Substitutions in a nanobody against a TonB-dependent receptor plug domain-containing protein

The target is a bacterial TonB-dependent receptor plug domain-containing protein.

Target sequence: MSDLRRLAIAGCLVAVACGPAPRTAEPTPSRRVLLEHEIRGAQVATAYQIVARLRPEWLRRRGRASVRDPTAGAVVVYLDGMRQGGVRALDAIVAETVREMEYLSGQEATTRFGTGHGGGVILVRLR

Starting nanobody sequence: EVQLLESGGGLVQAGDSLRLSCAASGRTSSLIAMGWFRQAPGKEREFVAAINLSRGSTYYADSVKGRFTISRDNAKNTVYLQMNSLKPEDTAIYYCAADRYFSEEGVHRAELYDYWGQGTQVTVSS

Structure prediction before any mutation:
Amino acid sequence: MSDLRRLAIAGCLVAVACGPAPRTAEPTPSRRVLLEHEIRGAQVATAYQIVARLRPEWLRRRGRASVRDPTAGAVVVYLDGMRQGGVRALDAIVAETVREMEYLSGQEATTRFGTGHGGGVILVRLR
Amino acid sequence: EVQLLESGGGLVQAGDSLRLSCAASGRTSSLIAMGWFRQAPGKEREFVAAINLSRGSTYYADSVKGRFTISRDNAKNTVYLQMNSLKPEDTAIYYCAADRYFSEEGVHRAELYDYWGQGTQVTVSS
């Protein structure tokens, strides 16, 4: 048991060192919404911590930055319809005030919010 | 998953007032905004007013500013459209609409609203 765990750890480190990082997969449909009871159950201080604990895959970049727009491919945060910026904007949102959170893929986000959202959106709905 | 039920339409004379109501039911926790659109015969559906449900910010088409007021009652999941100084050109079917993803830039765009009521007729005679 301990030898397999050490081999698994070493295998993970070797895999990370051996090639280009794979692109992060989109969240599955069942993982694209956080409901109020899930959020309360996380018992954390900020919306960033909610996502980091329950949906860490929402925080990952999903495209290339460009020279003209360094935020291209980054996830954009919206709070009750107001654009807030990148994922670090979630640090300013008190977990107790959050009712629901939702991830929109780049395609869905572009349909709803227009260009500049190809990296996806994290939408926060307040209490 | 969200149902919208309008009420309060009818026939009135120019200069009269009328209040429309829209009650939301179902998974209302997903909603960020509610509003009103209208469609006169032979015309495209046009934006009238909307309200952000948590912030209370209001938005109006230029043609109704100063005459119409949108408001909400959080406890009842209901929005209201108070229509004062009605004109014959306000004659239309009025539709309640609700949006899960609301943005200020898209507030007037009917295609971005996910849920719609069946509409209520408002007729203003001269």
């Amino acid at each position: 048991m301990s030898d397999l765990r050490r081999l698994a750890i070493a295998g993970c480190l070797v895999a990370v060192a051996c090639g280009p990082a794979p692109r992060t997969a989109e969240p599955t449909p069942s993982r694209r919404v956080l409901l109020e009871h899930e959020i309360r159950g996380a018992q954390v201080a900020t919306a960033y911590q909610i996502v980091a604990r329950l949906r860490p895959e929402w925080l990952r970049r999903r495209g290339r930055a460009s020279v003209r727009d360094p935020t291209a491919g980054a996830v954009v945060v919206y709070l009750d319809g107001m654009r807030q910026g990148g994922v670090r904007a979630l640090d300013a949102i008190v977990a107790e005030t959050v009712r629901e959170m939702e991830y929109l893929s780049g395609q869905e986000a572009t349909t709803r919010f227009g260009t500049g959202h190809g990296g996806g959106v994290i939408l926060v709905r307040l209490r | 998953e969200v149902q919208l039920l309008e009420s309060g339409g009818g026939l009135v004379q120019a200069g009269d007032s009328l209040r429309l109501s829209c009650a939301a039911s179902g998974r209302t926790s997903s909603l960020i905004a509610m509003g009103w659109f209208r469609q006169a015969p032979g015309k495209e559906r046009e934006f009238v007013a909307a309200i952000n449900l948590s912030r209370g910010s209001t938005y109006y088409a230029d043609s109704v500013k100063g005459r119409f007021t949108i408001s909400r009652d959080n406890a009842k999941n209901t929005v209201y459209l108070q229509m004062n100084s009605l004109k014959p050109e306000d004659t239309a079917i009025y539709y309640c609409a609700a949006d899960r993803y609301f943005s200020e830039e898209g507030v007037h765009r009917a295609e971005l609203y996910d849920y719609w009521g069946q509409g209520t007729q408002v007729t203003v005679s001269s």

All structures and outcomes described here are predictions from a structural model, and none has been verified by experiment.

The first variant combines Ser29→Phe in the binder's CDR1 loop with Asn52→His in CDR2. Ser29 hydrogen-bonds to target Glu100 and, through its backbone, to target Arg99, while Asn52 bonds to the backbone of target Asp80. In this variant, predicted binding is enhanced. Phe29 trades the hydrogen bonds for packing against Arg99 and Glu100, and His52 keeps the bond to Asp80 while also resting against it. Elsewhere, binder Asp99 gains a salt bridge to target Arg112, although binder Ile32 loses touch with target Leu123 and Arg125. The added ring surfaces may explain the gain, but neither substitution can take sole credit. Both are carried forward.

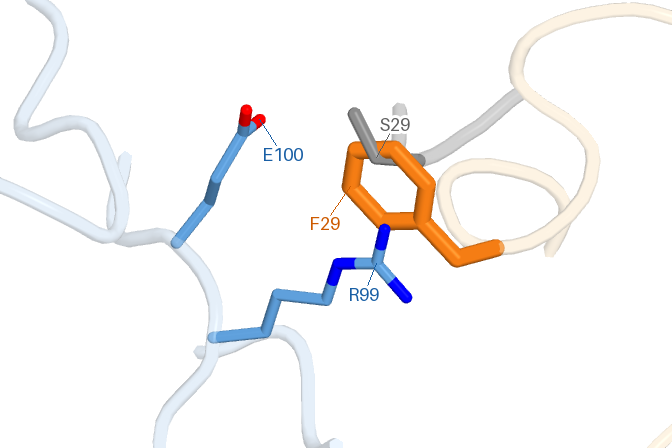
Ser29→Phe beside target Arg99 and Glu100, with the old side chain in gray, the new one in orange and target residues in blue. Throughout, dashed lines are the polar contacts of just the one model drawn; the text counts only contacts that most of the models share.

Arg55→Lys changes a CDR2 residue that lies against target Met82. Think of it as an upgrade to predicted binding. Lys55 keeps the same charge and partner, binder Phe29 now reaches target Arg125, and binder His52 loses its hydrogen bond to target Asp80. The slimmer lysine may let the loops settle differently, though the contacts give no clear reason. Lys55 joins the best design so far.

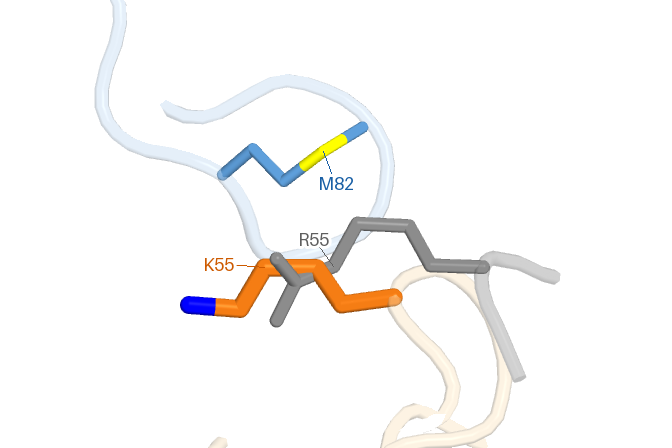
Arg55→Lys beside target Met82.

Ser30→Glu and Ile32→Gln come together in CDR1. Ser30 touches target Arg125 and bonds to it through its own backbone, while Ile32 rests on target Asp80 and Gly81. With these substitutions, the binder is expected to bind much less strongly. Gln32 adds a hydrogen bond to the Gly81 backbone, and Glu30 keeps the backbone bond but brings its negative charge near target Glu100. Repulsion is a plausible cause, as is the loss of a nonpolar side chain at position 32. Neither substitution is kept.

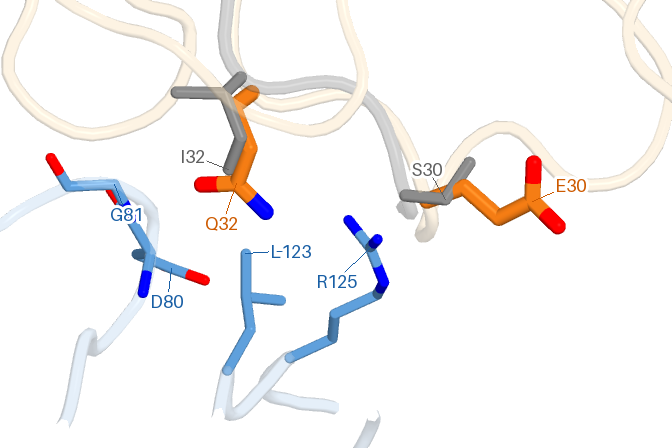
Ile32→Gln and Ser30→Glu with target Asp80, Gly81, Leu123 and Arg125.

The next variant pairs Arg27→Thr with Ile32→Thr. In CDR1, Arg27 forms a salt bridge with target Glu100, and Ile32 covers target Asp80 and Gly81. Modelled binding is greatly diminished, and no reliable bound arrangement emerges. Threonine has neither arginine's charge nor as much nonpolar surface as isoleucine, so either loss could be responsible. The pair is dropped.

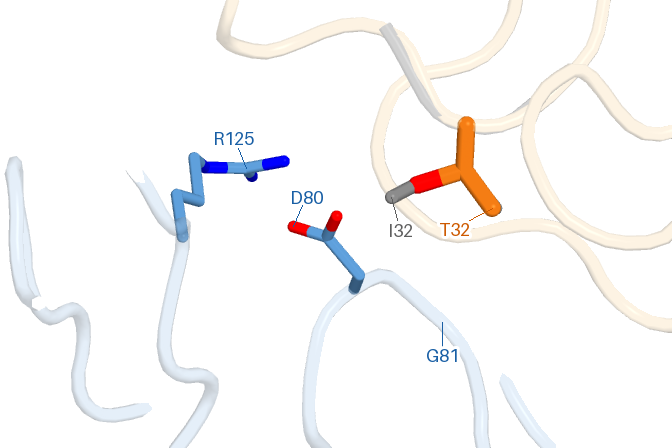
Ile32→Thr, laid onto the earlier design's pose, with target Asp80, Gly81 and Arg125.

Tyr101→His alters a CDR3 residue that hydrogen-bonds to target Glu102 and nestles against it and target Leu104, Arg112, Phe113 and Leu123. This is a large downgrade to predicted binding. The model cannot place the binder with confidence. A smaller, more polar ring probably covers this partly hydrophobic patch poorly, and Tyr101 stays.

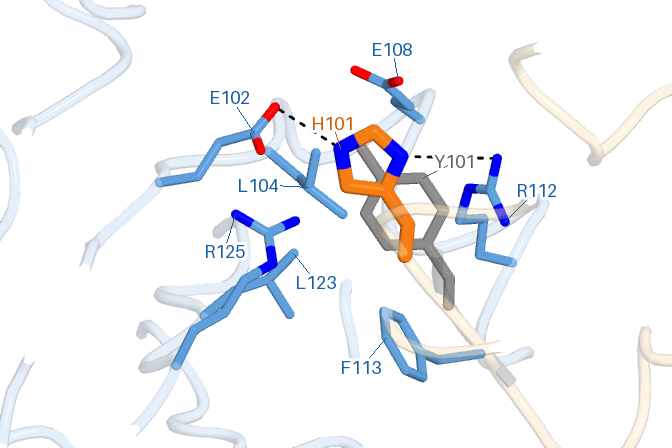
Tyr101→His among target Glu102, Leu104, Arg112, Phe113 and Leu123.

Phe29→Ser and Ser30→Gly change neighbors in CDR1. Phe29 lies across target Arg99, Glu100 and Arg125, and Ser30 also holds Arg125. Edited this way, the binder is predicted to bind far less strongly. There is no dependable pose to inspect. Removing the ring may cost packing, and glycine may loosen the loop, but the two effects cannot be separated. Both substitutions are discarded.

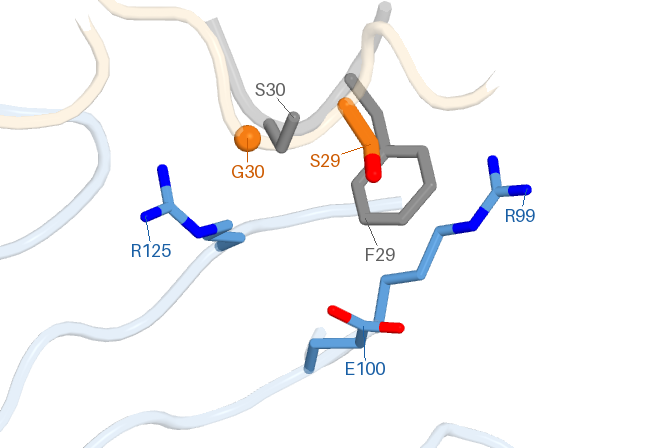
Phe29→Ser and Ser30→Gly, laid onto the earlier design's pose, with target Arg99, Glu100 and Arg125.

Phe102→Tyr adds a hydroxyl to a CDR3 ring that only grazes target Arg112 and Phe113. Computed binding is diminished. Tyr102 brushes target Gly81 and Phe113, and binder Phe29 loses contact with target Arg125. Such light contacts do not readily explain the result. The binder keeps Phe102.

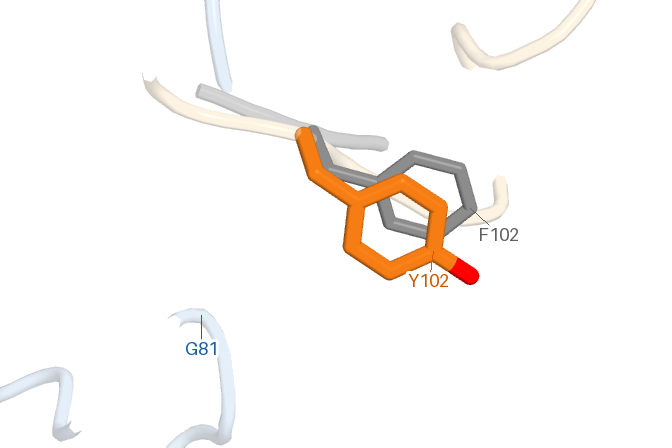
Phe102→Tyr near target Gly81.

Tyr101→Leu puts a branched aliphatic side chain in place of the ring that bonds to target Glu102 and covers the patch around target Leu104 and Phe113. Consider it a major downgrade to expected binding. As with histidine, no trustworthy pose results. Hydrophobicity alone seems insufficient here, and the ring's reach, flat shape and hydroxyl may all matter. Tyr101 is retained.

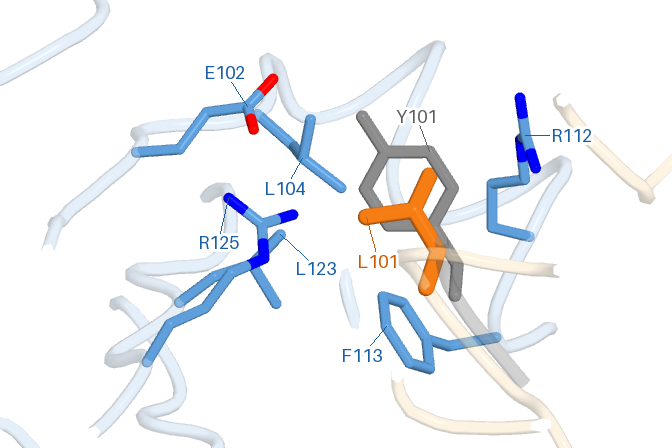
Tyr101→Leu among target Glu102, Leu104, Arg112, Phe113 and Leu123.

Ser54→Phe replaces a small CDR2 residue that hydrogen-bonds to the backbone of target Asp80. With this substitution, the binder is predicted to bind more strongly. Phe54 gives up the bond and lies against Asp80 instead, while binder Arg100 no longer sits close to the like charge of target Arg125. Broad contact with this target loop may be worth more than a hydrogen bond that water could also supply, and reduced repulsion may help. Phe54 enters the best design so far.

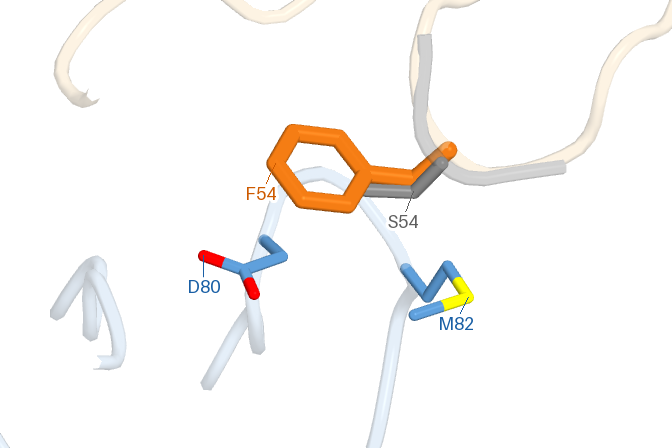
Ser54→Phe beside target Asp80 and Met82.

Another variant combines Phe29→Ser with Ile32→Leu. Phe29 spans target Arg99, Glu100 and Arg125, and Ile32 sits on target Asp80 and Gly81. Predicted binding is sharply diminished, leaving the binder without a convincing placement. Loss of the ring is again a suspect, although leucine's different branching could also fit poorly. Neither is adopted.

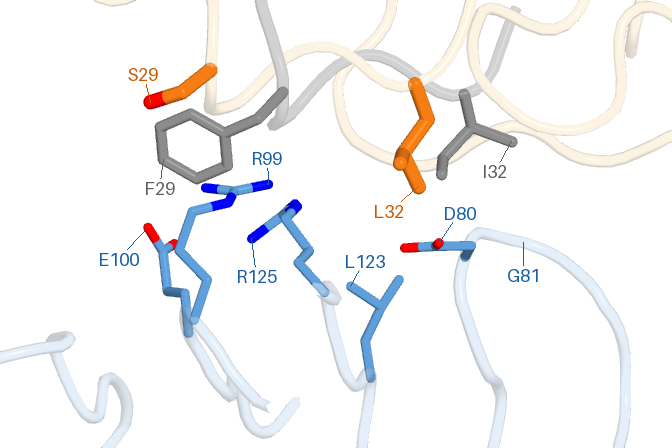
Ile32→Leu and Phe29→Ser with target Asp80, Gly81, Arg99, Glu100 and Arg125.

Tyr101→Phe removes only the hydroxyl, the group that bonds to target Glu102. Think of this as a downgrade to modelled binding. Phe101 keeps all of tyrosine's packing partners but lacks the hydrogen bond, and a new salt bridge from binder Arg100 to Glu102 apparently does not compensate. The loss is milder than with histidine or leucine, which suggests that the six-membered ring provides the fit and the hydroxyl adds to it. Tyr101 remains.

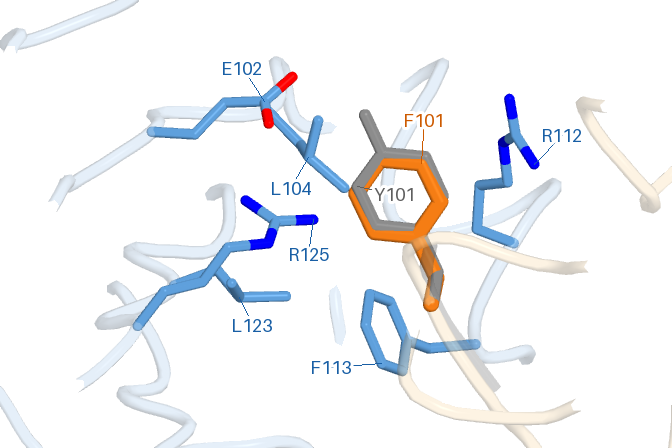
Tyr101→Phe among target Glu102, Leu104, Arg112, Phe113 and Leu123.

Phe29→Leu exchanges the ring lying on target Arg99, Glu100 and Arg125 for a smaller nonpolar group. The resulting binder is expected to bind much less strongly. Leu29 reaches only Arg99, and binder His52 loses its packing and hydrogen bond with target Gly81. A broad ring probably spans these long target side chains in a way that leucine cannot. Phe29 is kept.

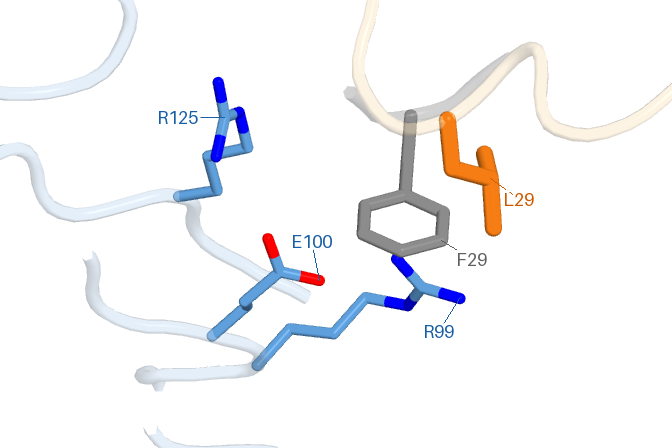
Phe29→Leu beside target Arg99, Glu100 and Arg125.

Ile32→Ser is paired with Leu112→Tyr in CDR3. Ile32 contacts target Asp80 and Gly81, and the backbone of binder Leu112 bonds to target Arg112. Computed binding is greatly diminished. Ser32 hydrogen-bonds to target Arg125, while Tyr112 leans on target Thr111 and Arg112 and bonds to the Thr111 backbone. Binder Ser103, however, loses its bond to the Arg112 backbone. The new contacts seem not to repay those they displace, though either substitution could be at fault. Both are set aside.

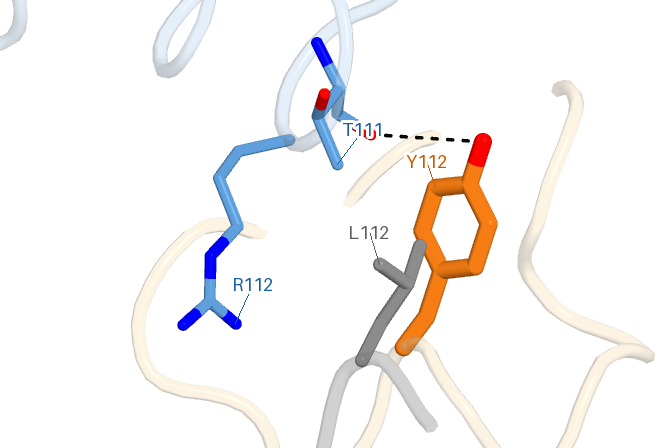
Leu112→Tyr beside target Thr111 and Arg112.

Phe29→Asp places a short acidic side chain where the ring meets target Arg99, Glu100 and Arg125. It amounts to a steep downgrade to predicted binding, with no credible bound pose. The nearby arginines might seem to invite an acid, but aspartate offers little packing surface and may be repelled by Glu100. Phe29 stays.

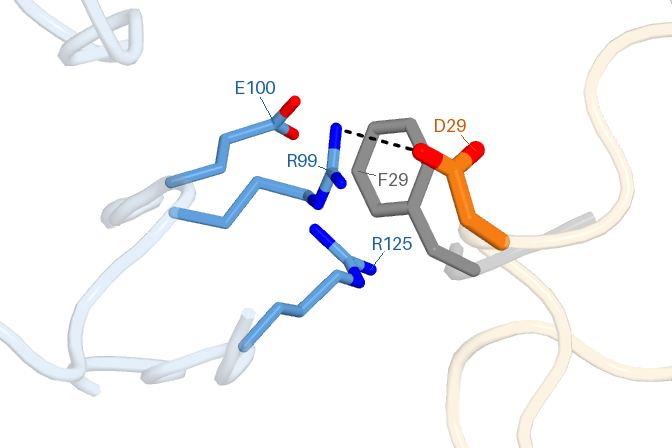
Phe29→Asp beside target Arg99, Glu100 and Arg125.

Ser30→Tyr enlarges the CDR1 residue that touches target Arg125 and bonds to it through the binder backbone. With this change, the binder is predicted to bind less strongly. Tyr30 keeps those interactions and adds packing against target Glu100, so the contacts do not account for the decline. Ser30 is retained.

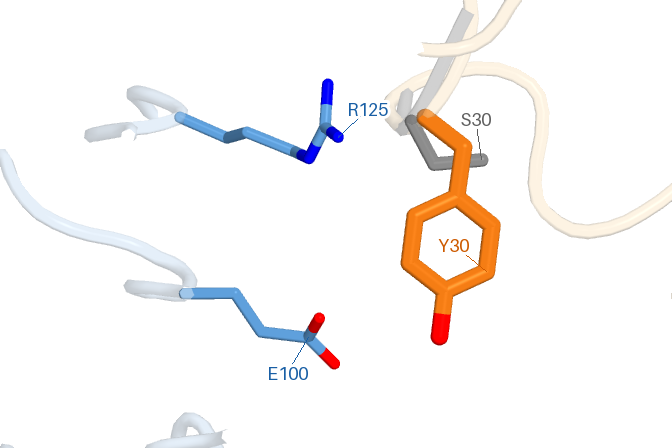
Ser30→Tyr beside target Glu100 and Arg125.

Ile32→Phe introduces a ring at the position resting on target Asp80 and Gly81. Modelled binding is severely diminished. Phe32 keeps those partners and reaches target Leu123, but binder His52 loses its hydrogen bond and packing with Gly81. The bulkier side chain may crowd CDR2 away from the target loop. Ile32 stays.

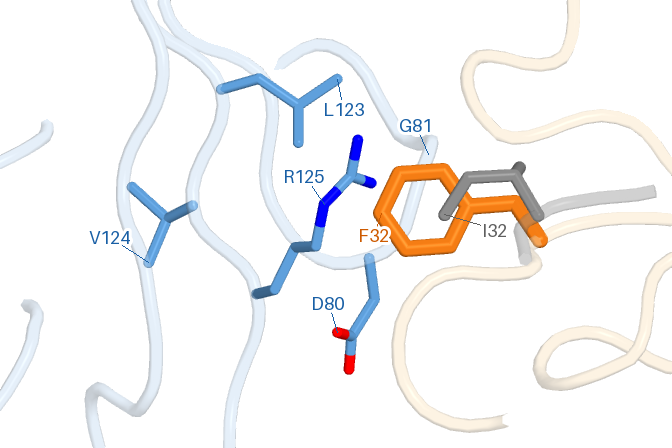
Ile32→Phe with target Asp80, Gly81, Leu123, Val124 and Arg125.

The best design overall carries Ser29→Phe, Asn52→His, Ser54→Phe and Arg55→Lys. It is predicted to bind far better than the starting nanobody, and its interface is modelled with confidence.

Final sequence: EVQLLESGGGLVQAGDSLRLSCAASGRTFSLIAMGWFRQAPGKEREFVAAIHLFKGSTYYADSVKGRFTISRDNAKNTVYLQMNSLKPEDTAIYYCAADRYFSEEGVHRAELYDYWGQGTQVTVSS

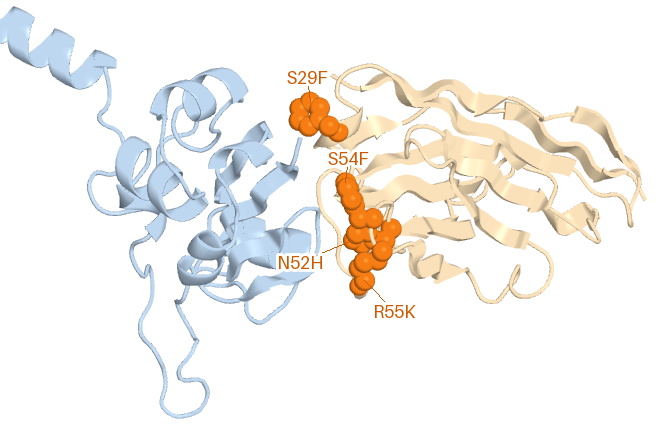
The final complex, with the target in pale blue, the binder in pale orange and the side chains that differ from the start as orange spheres.

For this target, the predictions favor aromatic side chains at particular binder positions. Position 101 prefers tyrosine, whose ring covers the patch around target Leu104, Phe113 and Leu123 while its hydroxyl bonds to target Glu102. Position 29 prefers phenylalanine lying across target Arg99, Glu100 and Arg125. The target stretch from Asp80 to Met82 is best met by binder Ile32, His52, Phe54 and Lys55. The favored design also has salt bridges from binder Arg27 to target Glu100 and from binder Asp99 and Asp114 to target Arg112, though none is tested alone.

The predictions argue against smaller or acidic replacements for binder Phe29, removing the ring or hydroxyl of Tyr101, and tyrosine at positions 30 or 102. Binder Ser30 and Ile32 are best left alone, since every variant that changes them fares worse, albeit mostly alongside another substitution. Extra contacts are not enough to justify a substitution, especially when they cost another residue its hold on the target.